# Shaping a minibinder against FliL

A phenylalanine on the last strand of FliL, a flagellar protein from Rhodobacterales, sat at the heart of this binding site, near a leucine-bearing helical stretch. All structures and binding effects here are computed estimates that only experiments could confirm.

Target: MILAPAATIAHAHETSVLPDIAFVPLEPVTITLGEVAANIHLRFTAQLEVESARKDEVTLLVPRILDVLNGYLRAVEVSELGDPNALVRLRSQMLRRIQIVTGEGRVRDLLVTEFVLN

Starting 65-residue binder: MKTYKHTFKKLAIMKDGTIEFIEVEGKQIVYPDGRVEFQYKNLIPEEYENAKEIKYLDVDIEEIN

Modelled complex:
């Protein structure tokens, strides 16, 4: 009748410390926007929130992800950036495009770490 | 000239089940001539090493001046 349940409880407690998510950093994206004479510069950095099991496969896709983001950001009009909701909208649009390229279930979120326009 | 303060609100659910509420501020300036400046820098997610999940919540945008 006597088992050693204490070891079972301790192991269950310890196994819950592994994270479900991992972060994949994106190299900085620098874009020049605007009219010929205005040369407006955008610096964008972010991390992708992914399931830990997907980290390596998403990392291999980073060059394709950066290509999509560069294409999107270069097409953004400066007037669009004047909207108070600009960053919120751009984040949503970028996340959607990333998820299309990476496929279902790989990238959970886009964590913007820098958005600097000057 | 219009200046906007952005407050991005997030929830971090930690590995031990605790929940942290995080606010990050950004600043946006729109000039009369159409120029736009934006400054948003988040903390590097080293603080999230113990996070199980991070959820974006509402964004509060307030015009200043």

The binder's third strand paired with the target strand carrying that phenylalanine, F115. Each variant was compared with the parent, the best design up to that point. Mutated residues belong to the binder, and their contact partners to the target.

## 1. Y56W

On binder strand 4, Y56 lay against target R91 and L111 and hydrogen-bonded to the V112 backbone. Tryptophan was predicted to be deleterious. It kept only the R91 contact, suggesting that the larger ring fitted poorly.

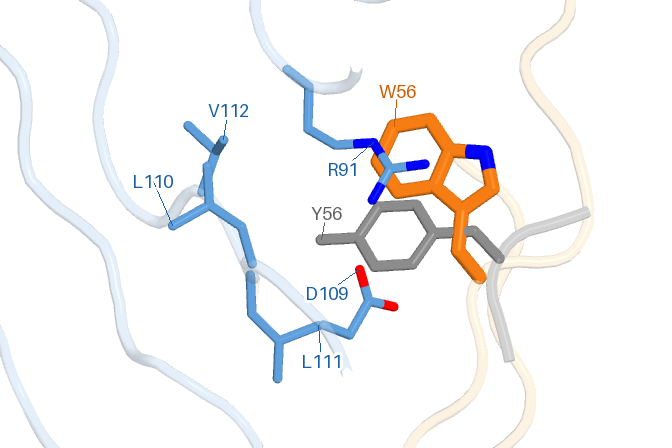
Y56W near target R91, L111 and V112, with the old side chain gray, the new one orange and target residues blue. Dashes in these pictures mark polar contacts in a single prediction; a bond that most other predictions lack is treated as absent in the text.

## 2. H6R, F8R, F38M, E53N

H6 grazed target P84, F8 and F38 met L87, F38 also engaged F115 and L117, and E53 formed a salt bridge with R108. Predicted affinity decreased sharply, and no reliable complex emerged. Placing charge against L87 was one plausible cause among several.

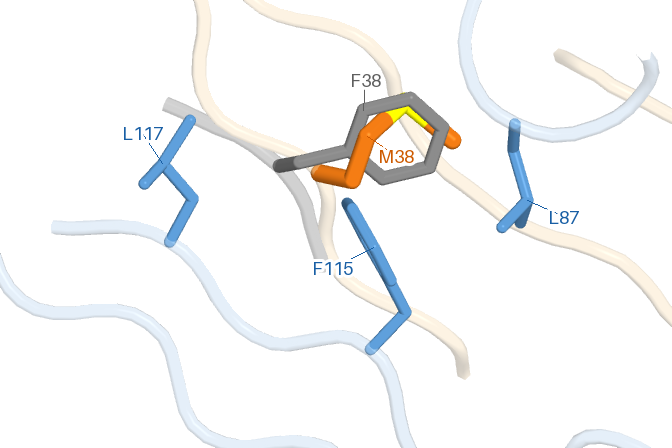
F38M on the parent's pose, with target L87, F115 and L117.

## 3. F8L, N42R

F8, on strand 1, rested on target L87, while loop residue N42 made a backbone hydrogen bond with T113. The pair was predicted to be strongly deleterious. With no dependable pose to inspect, neither mutation could be singled out.

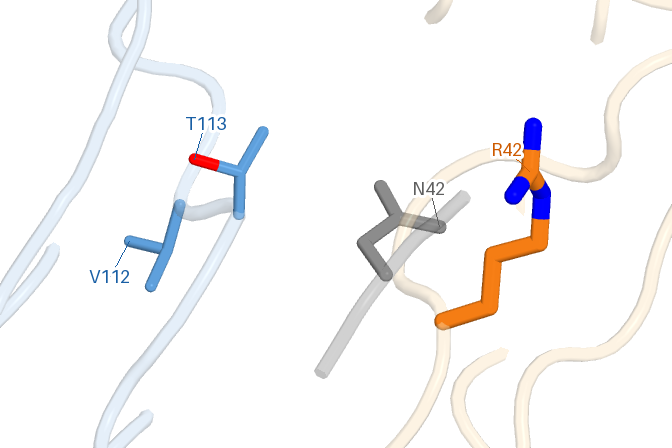
N42R on the parent's pose, beside target V112 and T113.

## 4. V36W, Y48L

V36, on strand 3, nestled against target L81, G82 and L117; loop residue Y48 only brushed F23. These mutations were predicted to diminish binding greatly, leaving the placement uncertain. Tryptophan may have crowded a space suited to valine.

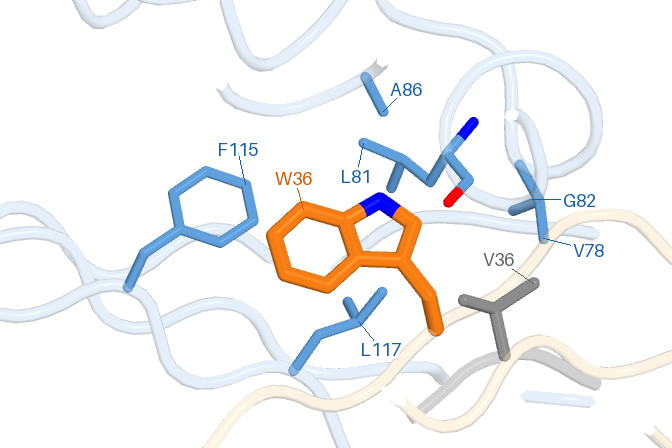
V36W on the parent's pose, among target V78, L81, G82 and L117.

## 5. E37K, E49L

Strand 3 residue E37 skimmed target L117 and N118, and the binder's loop residue E49 had no stable partner. Predicted affinity increased, making this the new parent. K37 lay against N118 and L49 against Q47, although binder V36 lost L117. Either new contact could have helped.

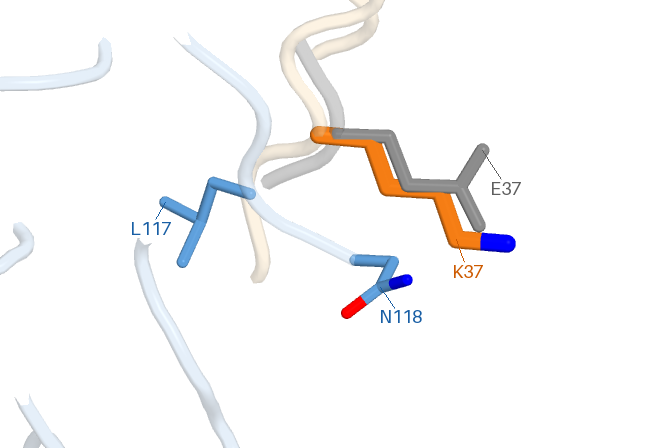
E37K beside target L117 and N118.

## 6. I13M, Y40M, K41Y, I44T

I13 had no lasting contact, Y40 covered target L87 and F115, K41 met V116, and I44 touched L111 and T113. The combination was predicted to be deleterious. The binder shifted: M40 paired its backbone with T113 instead of F115, while Y41 and T44 came away. Losing these side-chain contacts may have let the strand slip.

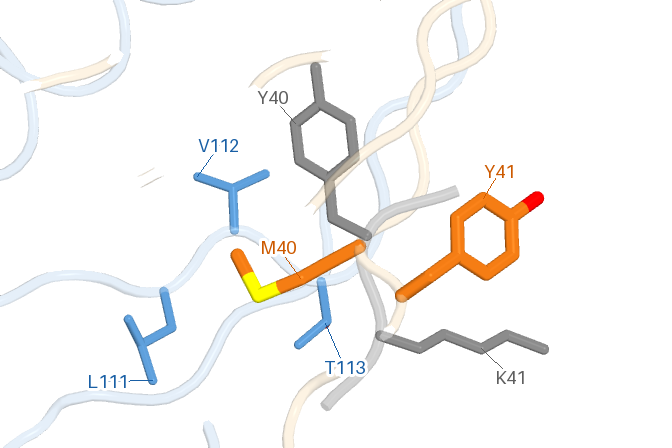
Y40M and K41Y near target L111, V112 and T113, with the old binder laid onto the new pose.

## 7. F38Y, E53L

F38, on strand 3, contacted target L81 and F115 through L117. E53 touched I21 and paired with R108, but also sat near the like-charged target E49. Together the mutations were predicted to boost binding, and both were kept. Y38 added a hydrogen bond to the L81 backbone, while L53 gave up both salt bridge and repulsion. Either the new bond or the charge relief might account for the gain.

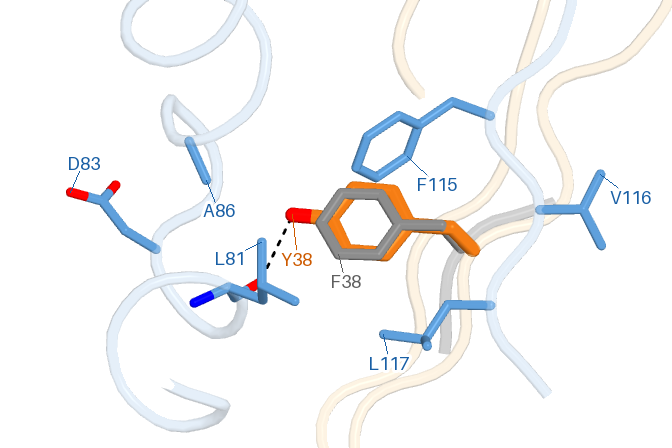
F38Y among target L81, F115, V116 and L117.

## 8. Y40F

Y40 lay against target L87 and F115 and shared a backbone hydrogen bond with F115. Removing its hydroxyl was predicted to be beneficial, and this variant became the parent. F40 made the same contacts, so they did not explain the gain; perhaps the nonpolar surroundings suited a plain ring.

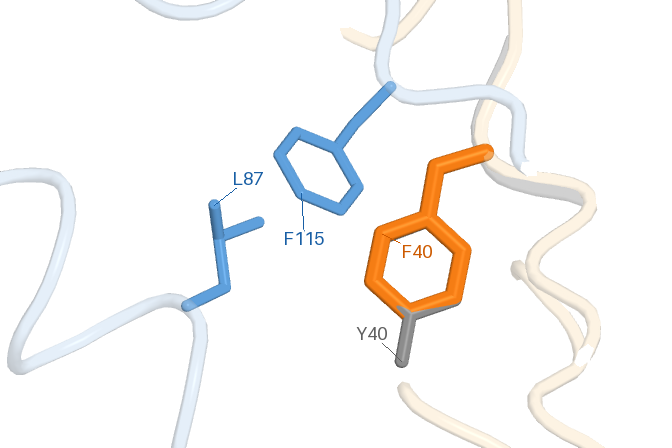
Y40F against target L87 and F115.

## 9. F40E

The ring of F40 covered target L87 and F115. With glutamate there, predicted affinity decreased steeply and no convincing pose remained. A carboxylate would probably pay heavily to shed water against such hydrophobic partners.

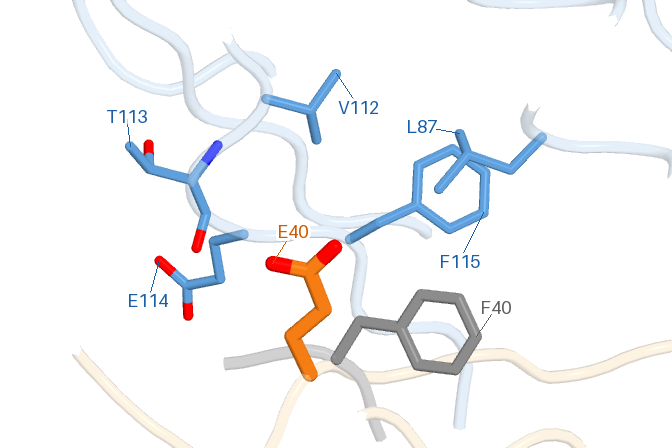
F40E on the parent's pose, near target L87 and F115.

## 10. F8I

F8 reached from strand 1 to target L87. Isoleucine alone was predicted to be highly deleterious, and the complex could not be modelled reliably. Hydrophobicity was apparently not enough: the ring's shape may have mattered, for the interface or for the binder's own fold.

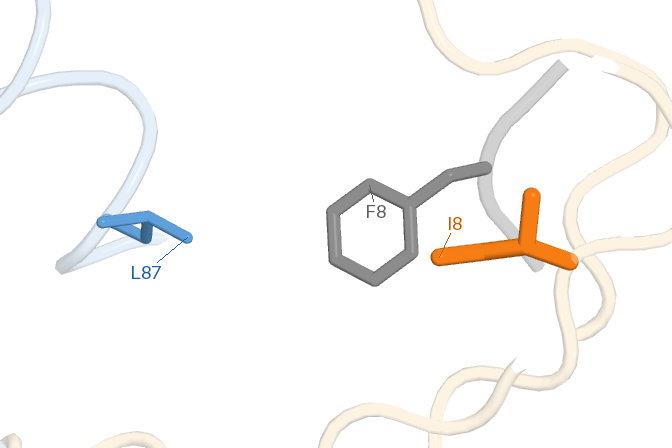
F8I on the parent's pose, beside target L87.

## 11. Y4M, K52F

Y4, on strand 1, leaned on target P84, and K52, on strand 4, hardly reached I21. A large decrease in affinity was predicted, with no trustworthy pose. Aromatic rings stack well on proline, so losing Y4 may have hurt, though K52F could equally have been responsible.

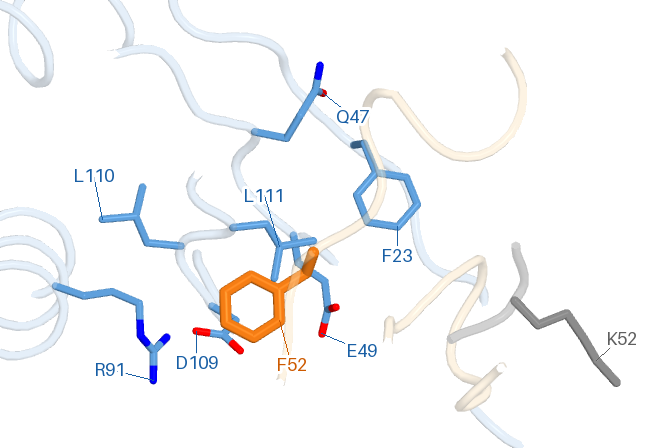
K52F on the parent's pose, near target F23, Q47, E49 and L111.

## 12. L43W, I54M

Loop residue L43 touched target V112 and T113, with a backbone hydrogen bond to the latter; I54 sat on F23 and L111. The pair was predicted to diminish binding markedly. W43 reached L87 but lost the hydrogen bond, M54 made only glancing contacts, and binder F8 left L87. The indole may have displaced F8.

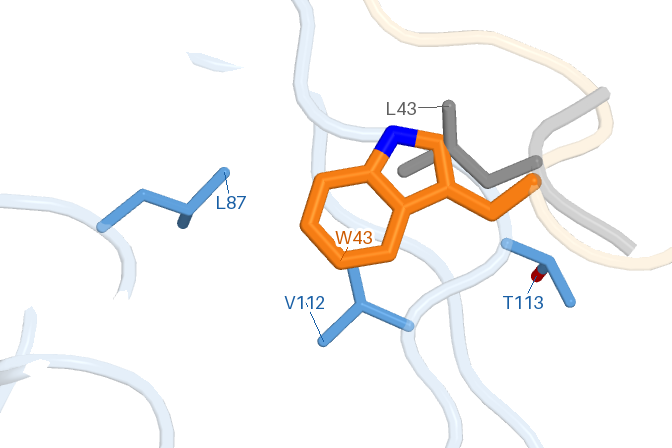
L43W with target L87, V112 and T113.

## 13. F40Y, Y56L

F40 contacted target L87 and F115, while Y56 engaged R91, L111 and the V112 backbone. Predicted affinity decreased substantially. Y40 kept the same partners, but L56 held none. Restoring the hydroxyl undid variant 8 and probably contributed; leucine's share was unclear.

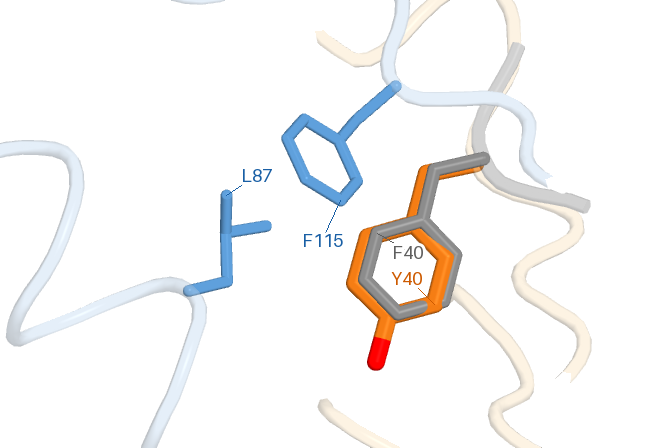
F40Y beside target L87 and F115.

## 14. I19V, Y38M, Y56E, E63Q

I19 and E63 had no persistent partners. Y38 hydrogen-bonded to target L81 and lay along F115 through L117, and Y56 still met R91, L111 and V112. The set was predicted to be beneficial and was carried forward. M38 retained L81, F115 and the backbone pairing with L117, E56 merely grazed L111, and binder V36 gained V78. The contacts did not readily explain the gain, but neither tyrosine was indispensable.

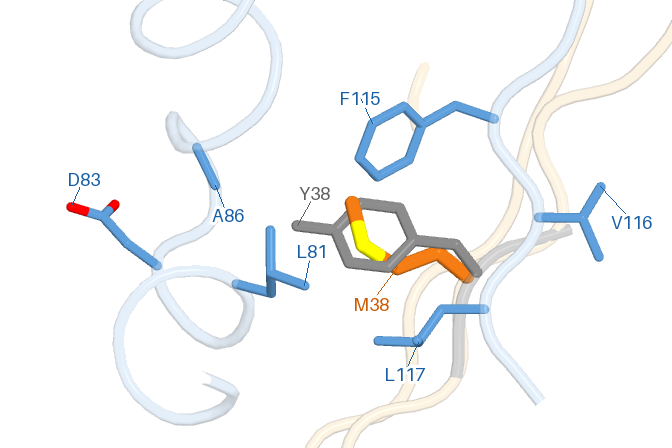
Y38M among target L81, F115, V116 and L117.

## 15. A51K, K52R

Loop residue A51 and its neighbor K52 lightly touched target F23 and I21, respectively. These mutations were predicted to diminish binding. K51 remained peripheral, yet R52 gained a salt bridge with D20 and hydrogen bonds to the L18 and P19 backbone. Such bonds compete with water and may have contributed little, but the loss itself went unexplained.

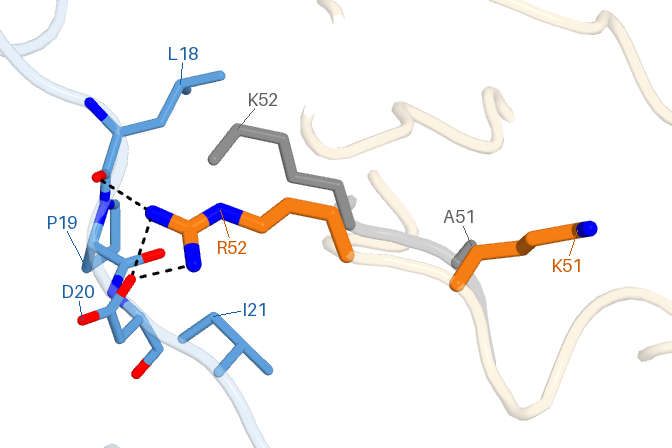
K52R and A51K near target L18, P19, D20 and I21.

## 16. F8Y, M38F, F40V, I54Q

All four held hydrophobic target residues: F8 met L87, M38 met L81, F115 and L117, F40 met L87 and F115, and I54 met F23 and L111. The variant was predicted to be severely deleterious and yielded no credible pose. Phenylalanine had been tolerated at 38 earlier, making the other mutations likelier causes.

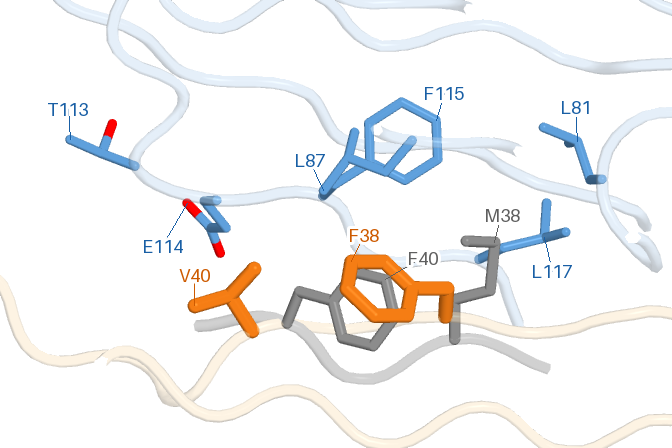
M38F and F40V on the parent's pose, with target L81, L87, F115 and L117.

## 17. Q39L, A51M

Q39, on strand 3, hydrogen-bonded to target N118, and A51 skirted F23. Predicted affinity decreased. M51 settled against F23, but L39 only brushed its neighbors. The lost polar bond may have outweighed the added packing.

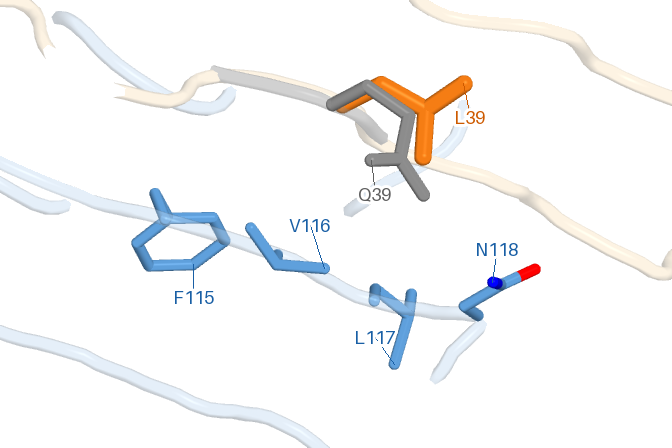
Q39L beside target F115, V116, L117 and N118.

## 18. K10I, E56Y

K10, on strand 1, had no regular partner, and E56 made scant contact with target L111. The pair was predicted to be deleterious. I10 stayed clear of the target, and Y56 recovered its bond to the V112 backbone, but binder I44 lost L111. That hydrogen bond evidently did not guarantee a gain.

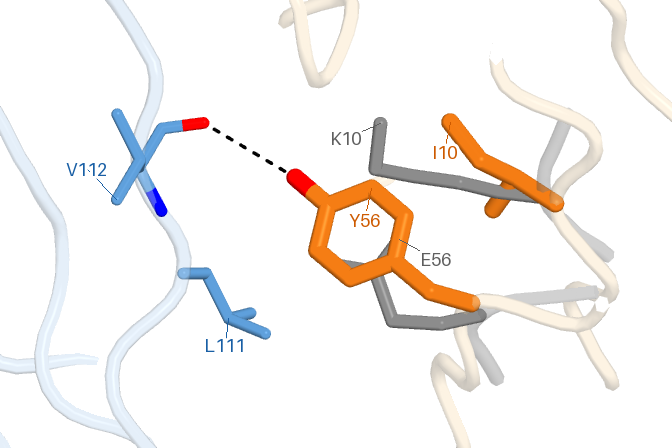
E56Y and K10I, with target L111 and V112.

## 19. V30Q, M38I

V30, on strand 2, rested on target G82, while M38 contacted L81, F115 and L117. The mutations were predicted to diminish binding considerably. Q30 scarcely reached G82, and I38 met L87 and F115, pairing its backbone with F115 instead of L117. This suggested a slipped strand register, which either mutation could have prompted.

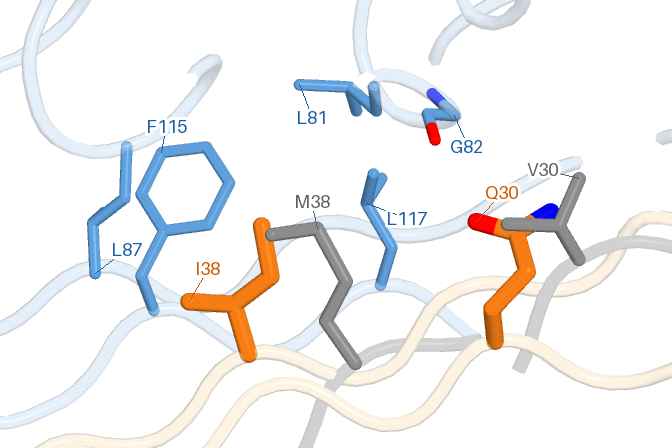
M38I and V30Q with target L81, G82, L87, F115 and L117.

## What this target wants

Variant 14 was the best overall, with a confidently modelled interface and a large predicted gain over the start. It carried I19V, E37K, F38M, Y40F, E49L, E53L, Y56E and E63Q.

Final binder: MKTYKHTFKKLAIMKDGTVEFIEVEGKQIVYPDGRVKMQFKNLIPEEYLNAKLIKELDVDIEQIN

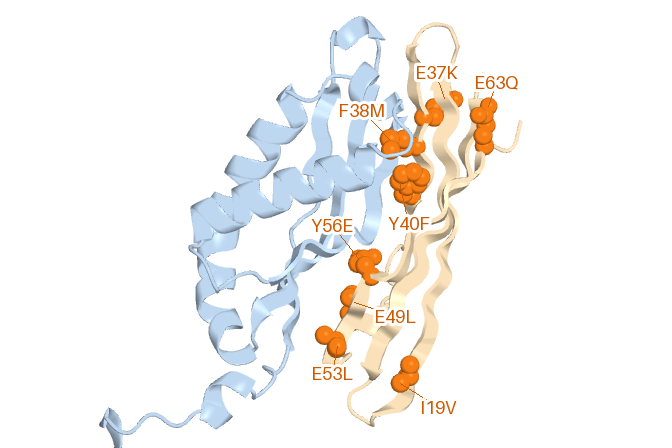
The final complex, with the target pale blue, the binder pale orange and side chains changed from the start as orange spheres.

The predictions favored a binder whose backbone paired with target L117, F115 and T113 through positions 38, 40, 42 and 43, with nonpolar side chains covering the adjacent surface. The clearest preferences, from single mutations, were phenylalanine at 40 against target L87 and F115, and phenylalanine at 8 against L87. Position 38 accommodated methionine or an aromatic ring beside target L81.

Evidence from combined mutations more tentatively favored keeping binder Y4 on P84, compact V30 and V36 by G82, polar Q39 at N118, and aliphatic L43, I44 and I54 over T113, L111 and F23.

The predictions argued against charge at 40, isoleucine at 8 and tryptophan at 56, and less directly against bulk at 36 or 43. Variants that shifted the strand pairing fared poorly, and extra peripheral polar bonds were no assurance of higher predicted affinity.